# Mutating a nanobody against a MoaD/ThiS family protein

The target, a MoaD/ThiS family protein from a Nitrososphaerales archaeon, has the sequence: MIKVKAYGHLAKALGKAELEIDKSEIKVKDILALITSSDTNKSRFSPLTVLIAINGVEISALNREDTIVKSGDELTLIPITHGG

The starting nanobody has the sequence: QVQLVESGGGLVQAGGSLRLSCAVSGRISSIKETGWFRQAPGKEREFVAGINLVRSISYVADSAKGRFTISRDNAKNSVYLQMDSLKPEDTALYYCAALKRDVLPLEIKESDVDYWGQGTQVTVSS

Co-folded model of the target and the binder:
Amino acid sequence: MIKVKAYGHLAKALGKAELEIDKSEIKVKDILALITSSDTNKSRFSPLTVLIAINGVEISALNREDTIVKSGDELTLIPITHGG
Amino acid sequence: QVQLVESGGGLVQAGGSLRLSCAVSGRISSIKETGWFRQAPGKEREFVAGINLVRSISYVADSAKGRFTISRDNAKNSVYLQMDSLKPEDTALYYCAALKRDVLPLEIKESDVDYWGQGTQVTVSS
């Protein structure tokens, strides 16, 4: 399981601050697609408006949206309002 | 139409573990989410854990966080609730629930549930 933690208005938009994804591995961009479909505010989860970290490491230091997240990893989603 | 059959309930001592199972049959392809609710004596039925089958996302109620894990076995069309570190407060009738809708935000309400199981009793003694 991959753990996802969402903060601020992202947690409210999801209805939960924490959730788990049952995949052995998945790209960050595909995680965002899984959590942003039809009934949520899709613009709130754009990579342009959300700081994304894996085990505390921001994906900009990795492979950005193509970064592979594996079972046992923790993904953190933080809203970007002033350069995060 | 969909049928849900729970099993795995029973009597367990505090601190113990139990695994509930829910076998799903019938028009399984119509089901987008499954989950578990529970009802303690004298209380309203409350959400415990949910799994979105379309997105492969699972989530648990705050009271179950860190203690309960929901999972599925697609080959057996079954959903499981692994319950660890059980407390007397977890004593309740546990119901499997299924939804025909993909629900976002990730919070299943009793009113969203399309199909219920018969329930399986969990009793935690101290």

The site spans a target strand (Glu18 to Ile21), helical residues including Leu14, Leu34 and Ile35, and neighbouring loops. The binder's CDR2 runs along the strand, its CDR3 reaches Leu14, Leu19 and Ser37, and its framework Lys65 forms a salt bridge with Glu18. Numbering is sequential along each chain and follows no antibody scheme.

All structures and binding effects here are computed rather than measured, and may be mistaken. Each step mutates the template, the best design so far, and is compared with it.

## R55F + Y59D

In this model, R55F + Y59D appears to leave the binder far worse at binding the target. In the template's CDR2, Arg55 hydrogen-bonds to the backbone of target Leu34, and Tyr59 rests against target Lys16. The variant cannot be placed reliably. Phenylalanine has no side-chain donor and aspartate lacks the ring, so either could be responsible.

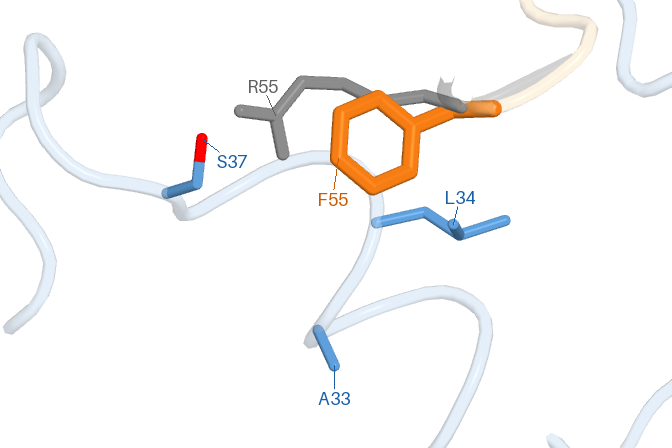
R55F, superimposed on the template's pose near target Ala33, Leu34 and Ser37, with the old side chain gray, the new one orange and target residues blue. Each close-up shows one of several predicted models, with close polar atoms joined by dashes; a bond that most other predictions lack is treated as absent in the text.

## S56A + E107D

Bearing S56A + E107D, the binder is predicted to bind more strongly. In CDR2, Ala56 keeps serine's backbone hydrogen bond to target Asp22. In CDR3, where Glu107 only grazed target Gly15, the shorter Asp107 forms a salt bridge with target Lys16, which framework Phe47 now also contacts. This step cannot separate the two mutations, and both enter the template.

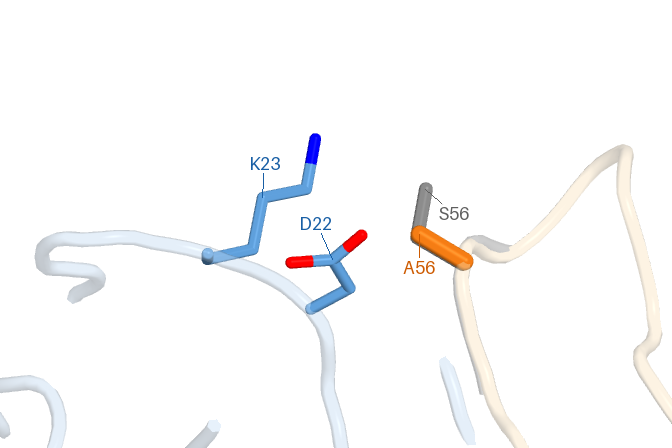
S56A beside target Asp22 and Lys23.

## D107W

What D107W produces is much weaker predicted binding. Tryptophan lies against target Gly15 but gives up the salt bridge, while binder Phe47 and Pro105 lose their contacts with target Lys16 and Leu14. The bulky ring probably unsettles its surroundings.

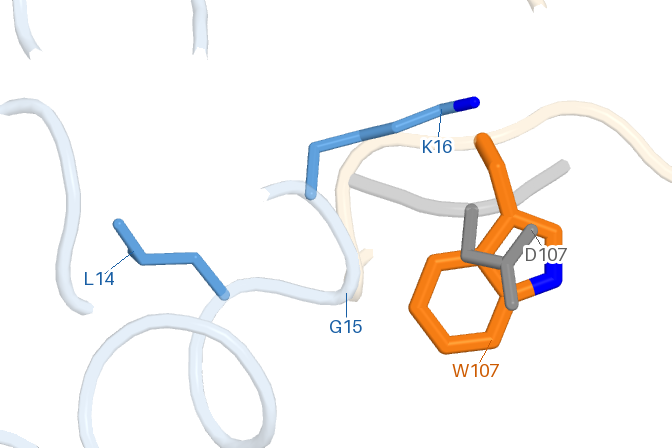
D107W with target Leu14, Gly15 and Lys16.

## D107E

With D107E, modelled binding suffers greatly. Glutamate keeps the charge but merely brushes target Gly15. The salt bridge and binder Phe47's contact with target Lys16 disappear, although binder Ile57 gains a contact with target Ile35. Since Ala56 remains, this reversion suggests that Asp107 drove the earlier gain and that side-chain length matters here.

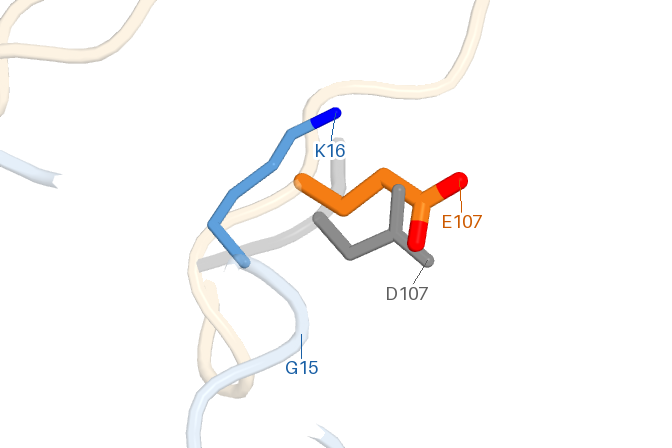
D107E with target Gly15 and Lys16.

## S58F + Y59S

The model suggests that S58F + Y59S leaves the binder worse at binding. In CDR2, Phe58 preserves the backbone hydrogen bond to target Glu20 and adds contacts with target Met1 and Asp22, while Ser59 still touches target Lys16. The smaller surface of serine, or a nonpolar ring beside a carboxylate, might explain the decline.

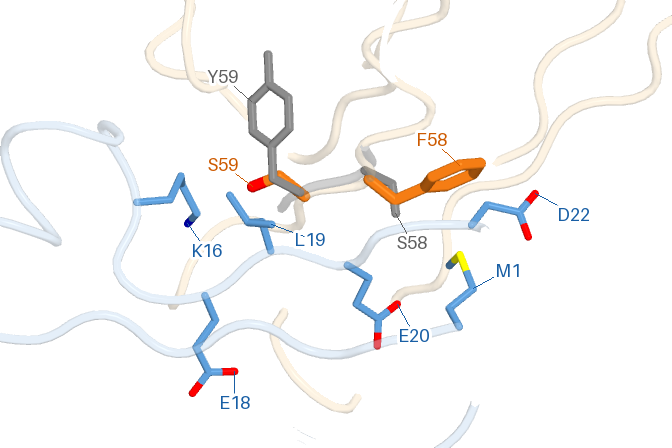
S58F + Y59S with target Met1, Lys16, Glu18, Leu19, Glu20 and Asp22.

## R55W + L104Q

Carrying R55W + L104Q, the binder is expected to bind far less strongly, and its position becomes uncertain. In this template, Arg55 hydrogen-bonds to the target backbone at both Leu34 and Thr36, and Leu104 of CDR3 lies against target Thr36 and Ser37. Both mutations thus alter the chemistry facing one stretch of the target.

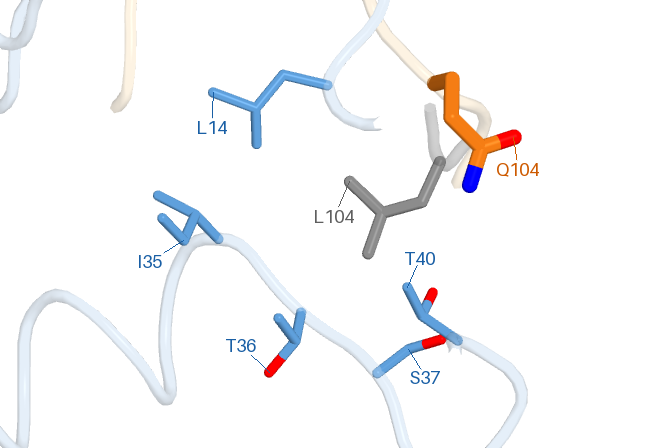
L104Q, overlaid on the template's pose, with target Leu14, Ile35, Thr36, Ser37 and Thr40.

## Y59F + D107N

The result of Y59F + D107N is essentially unaltered predicted binding, so the template stays. Phe59 meets target Lys16 as tyrosine did, whereas Asn107 trades the salt bridge for glancing contact with target Gly15 and Lys16. Asparagine is about the size of aspartate, which suggests that shape may matter more than charge here.

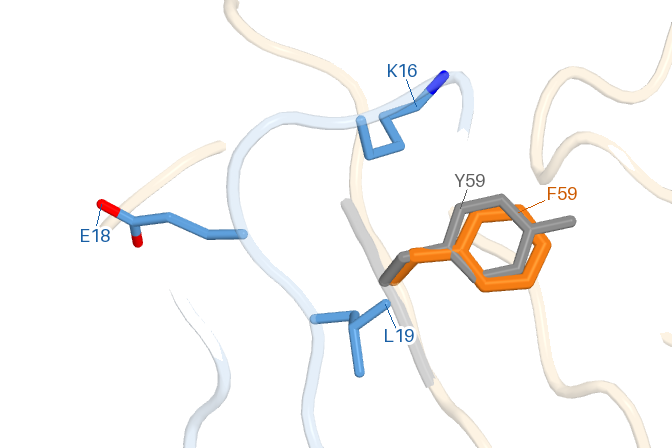
Y59F with target Lys16, Glu18 and Leu19.

## Y59F

With Y59F alone, computed binding suffers. The ring still rests on target Lys16, and binder Ile57 gains contact with target Ile35, so the contacts do not explain the loss. Tyrosine's hydroxyl apparently contributes something, and Asn107 may have offset its removal in the preceding step.

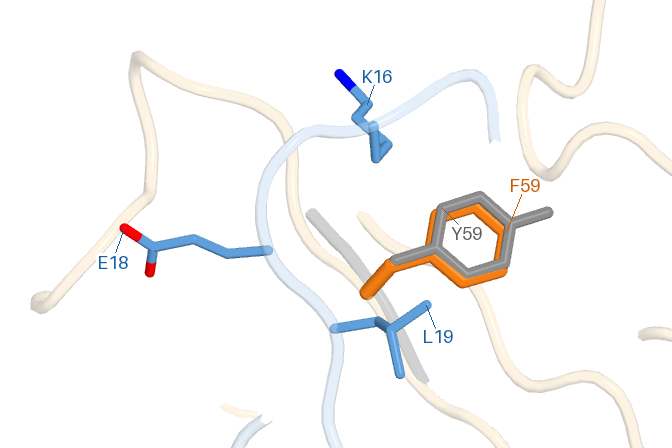
Y59F near target Lys16, Glu18 and Leu19.

## S58M + P105L

In this model, S58M + P105L appears to make the binder much worse at binding, with no dependable placement. The template's Ser58 pairs with the backbone of target Glu20, and its Pro105 contacts target Leu14. Replacing proline could loosen CDR3, although methionine's share of the effect is unknown.

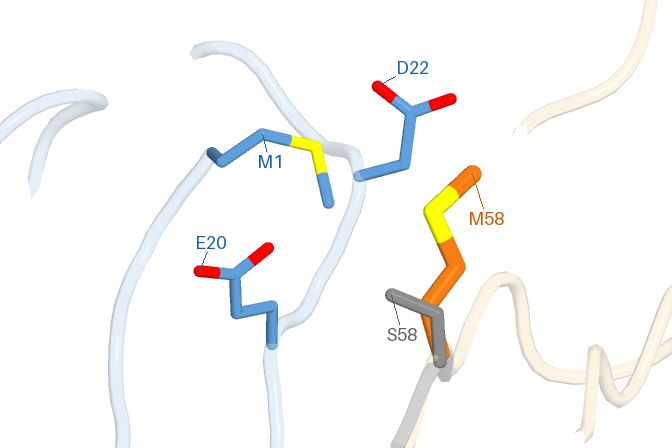
S58M with target Met1, Glu20 and Asp22.

## S58W + L106I

Bearing S58W + L106I, the binder is predicted to bind far less strongly. The template's Leu106, in CDR3, makes a backbone hydrogen bond with target Leu14 and lies against target Leu19. Isoleucine's branching near the backbone might disturb this fit, or tryptophan might crowd target Glu20; without a trustworthy pose, neither can be confirmed.

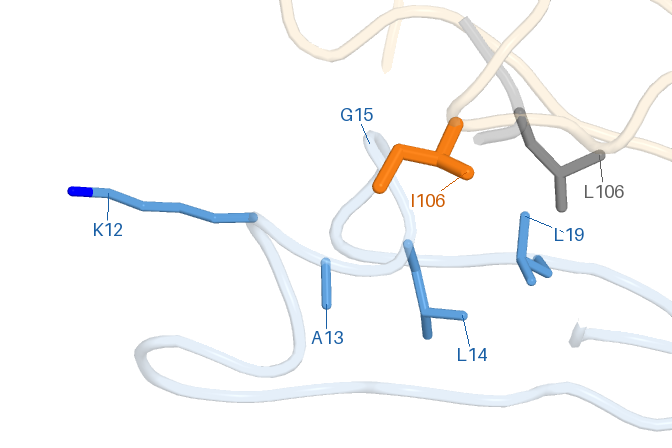
L106I with target Lys12, Ala13, Leu14, Gly15 and Leu19.

## E33R + T34M

What E33R + T34M yields is much weaker modelled binding. Neither CDR1 position contacts the target consistently, before or after, yet binder Pro105 loses its contact with target Leu14. The effect is presumably indirect, perhaps through the support these residues give CDR3.

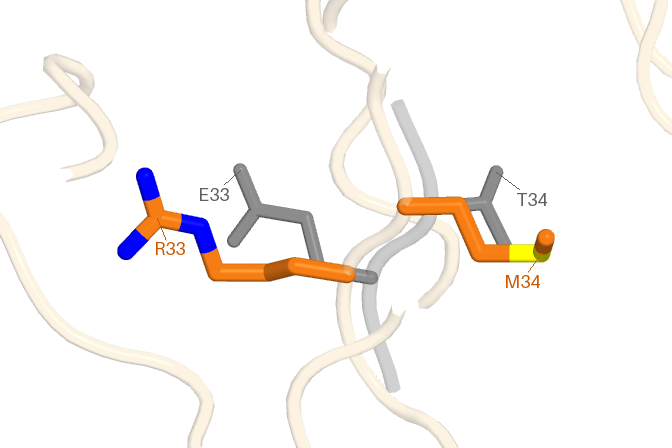
E33R + T34M, with no target residue near enough to be drawn.

## R55W

On introducing R55W alone, predicted binding suffers severely and the binder finds no settled position. This mutation is therefore damaging even without L104Q. A rigid indole probably cannot reproduce the hydrogen bonds that flexible Arg55 makes to the target backbone at Leu34 and Thr36.

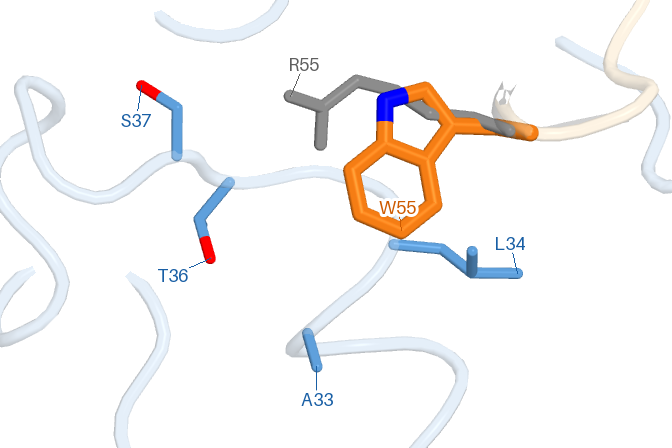
R55W, superimposed on the template's pose, with target Ala33, Leu34, Thr36 and Ser37.

## L104N + L106G

By this calculation, L104N + L106G leaves the binder far worse at binding, and its placement unresolved. The pair removes the CDR3 leucines that cover target Thr36, Ser37 and Leu19. Lost nonpolar surface and glycine's added flexibility are both plausible causes.

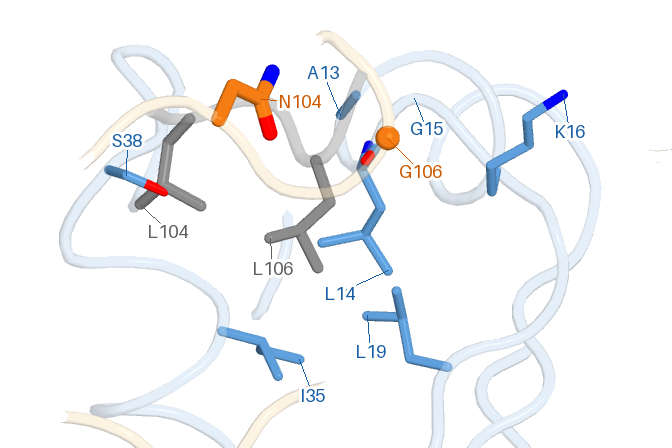
L104N + L106G with target Ala13, Leu14, Gly15, Lys16, Leu19, Ile35 and Ser38.

## Y59L + L104I

With Y59L + L104I in place, the binder is expected to bind much less strongly. The template's contacts from Tyr59 to target Lys16, and from Leu104 to target Thr36 and Ser37, give way to an uncertain pose. Both replacements are hydrophobic, so that property alone seems insufficient for at least one position.

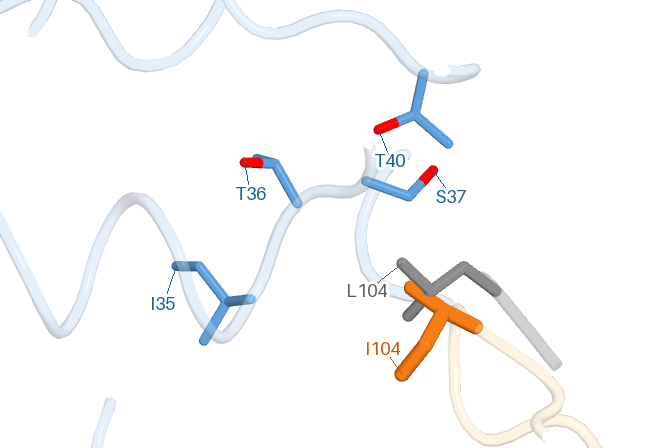
L104I with target Ile35, Thr36, Ser37 and Thr40.

## Y59S + D107E

Y59S + D107E produces far weaker computed binding, without a reliable arrangement of the complex. Both replaced residues engage target Lys16, one through its ring and the other through a salt bridge. D107E is already costly alone, so serine's contribution remains unclear.

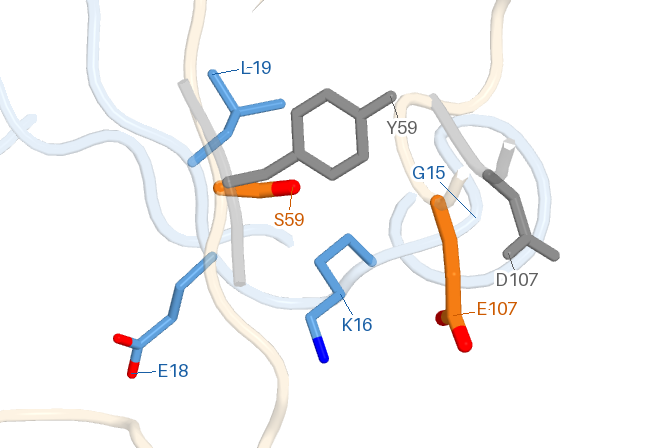
Y59S + D107E with target Gly15, Lys16, Glu18 and Leu19.

## D107A

In the case of D107A, modelled binding suffers. Alanine cannot form the salt bridge to target Lys16 and only skims target Gly15. The loss is milder than with tryptophan or glutamate, consistent with a position that prefers a short polar group and tolerates truncation better than extension.

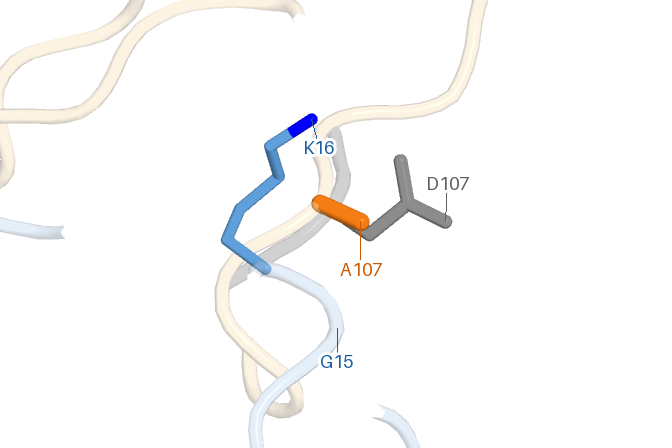
D107A with target Gly15 and Lys16.

## S58P + L104F

In this model, S58P + L104F appears to leave the binder much worse at binding, with no convincing pose. Proline lacks an amide hydrogen and could disrupt the backbone pairing with target Glu20. Phenylalanine may also be too bulky for leucine's place beside target Thr36 and Ser37.

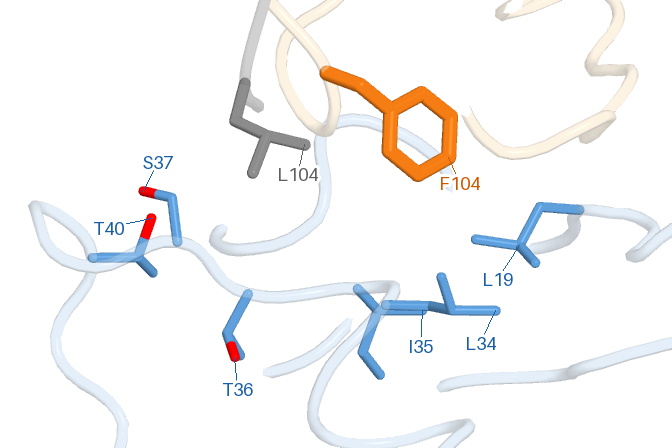
L104F, overlaid on the template's pose, with target Leu19, Leu34, Ile35, Thr36, Ser37 and Thr40.

## S58R

Bearing S58R, the binder is predicted to bind more strongly, and this variant becomes the template. Arg58 keeps the backbone hydrogen bond to target Glu20, lies against target Met1 and forms a salt bridge with target Asp22. Binder Ile57 also gains contact with target Ile35. Phenylalanine reached the same neighbours, but arginine offers a complementary charge, which probably explains the gain.

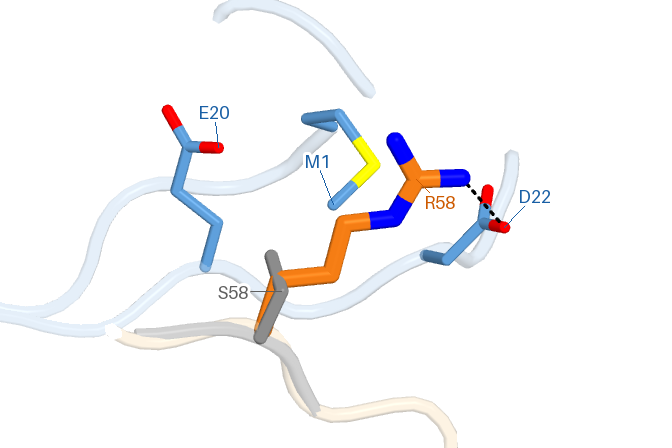
S58R with target Met1, Glu20 and Asp22.

## D107E with Arg58 present

What D107E produces here is weaker predicted binding. In this template Asp107 only grazes target Gly15 and Lys16, as does glutamate. Binder Arg58 gains packing against target Asp22, but binder Leu106 loses a backbone hydrogen bond to target Lys16. The shorter residue may therefore help seat CDR3 even without a salt bridge.

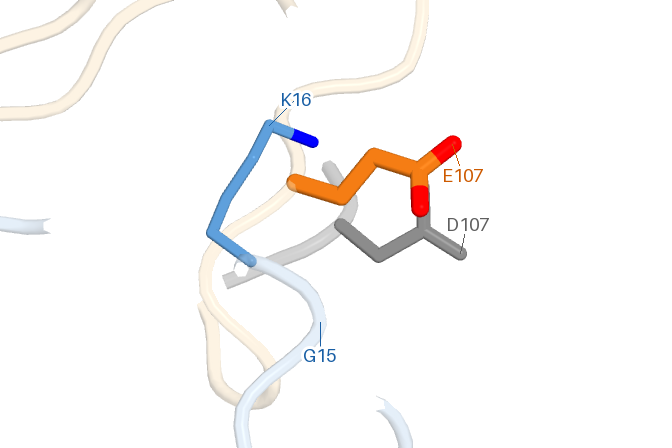
D107E beside target Gly15 and Lys16.

## The resulting design

The best design carries S56A, S58R and E107D. It is predicted to bind far better than the starting nanobody, although its modelled interface is only moderately certain.

Its sequence is: QVQLVESGGGLVQAGGSLRLSCAVSGRISSIKETGWFRQAPGKEREFVAGINLVRAIRYVADSAKGRFTISRDNAKNSVYLQMDSLKPEDTALYYCAALKRDVLPLDIKESDVDYWGQGTQVTVSS

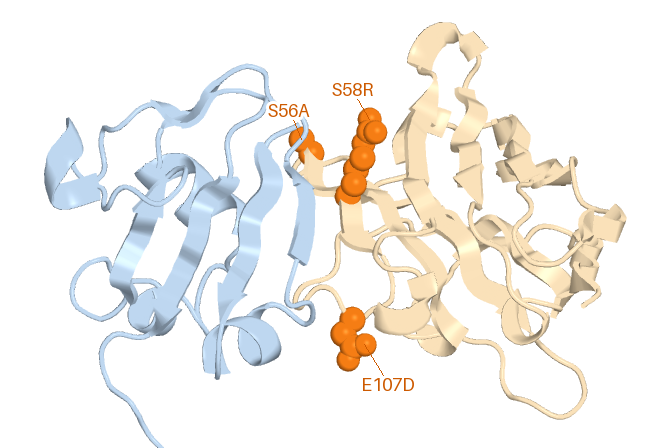
The whole complex, with the target pale blue, the binder pale orange and side chains that differ from the start as orange spheres.

## What the target wants from a binder

The predictions favor a CDR2 that pairs its backbone with target Glu20 and Asp22. Binder Arg58 supplies a positive charge for Asp22, Arg55 donates hydrogen bonds to the target backbone at Leu34 and Thr36, and Ile57 covers target Leu19 and Ile35. Binder Tyr59, preferably with its hydroxyl, joins Phe47 against target Lys16, while Lys65 pairs with target Glu18.

In CDR3, they favor retaining Leu104, Pro105 and Leu106 against target Thr36, Ser37, Leu14 and Leu19, although these residues are only tested in paired mutations. Binder position 107 suits a short polar side chain: aspartate, or possibly asparagine. The changes to avoid are aromatic residues at 55, longer or bulkier residues at 107, and the combination E33R + T34M, which is costly despite making no steady contact with the target.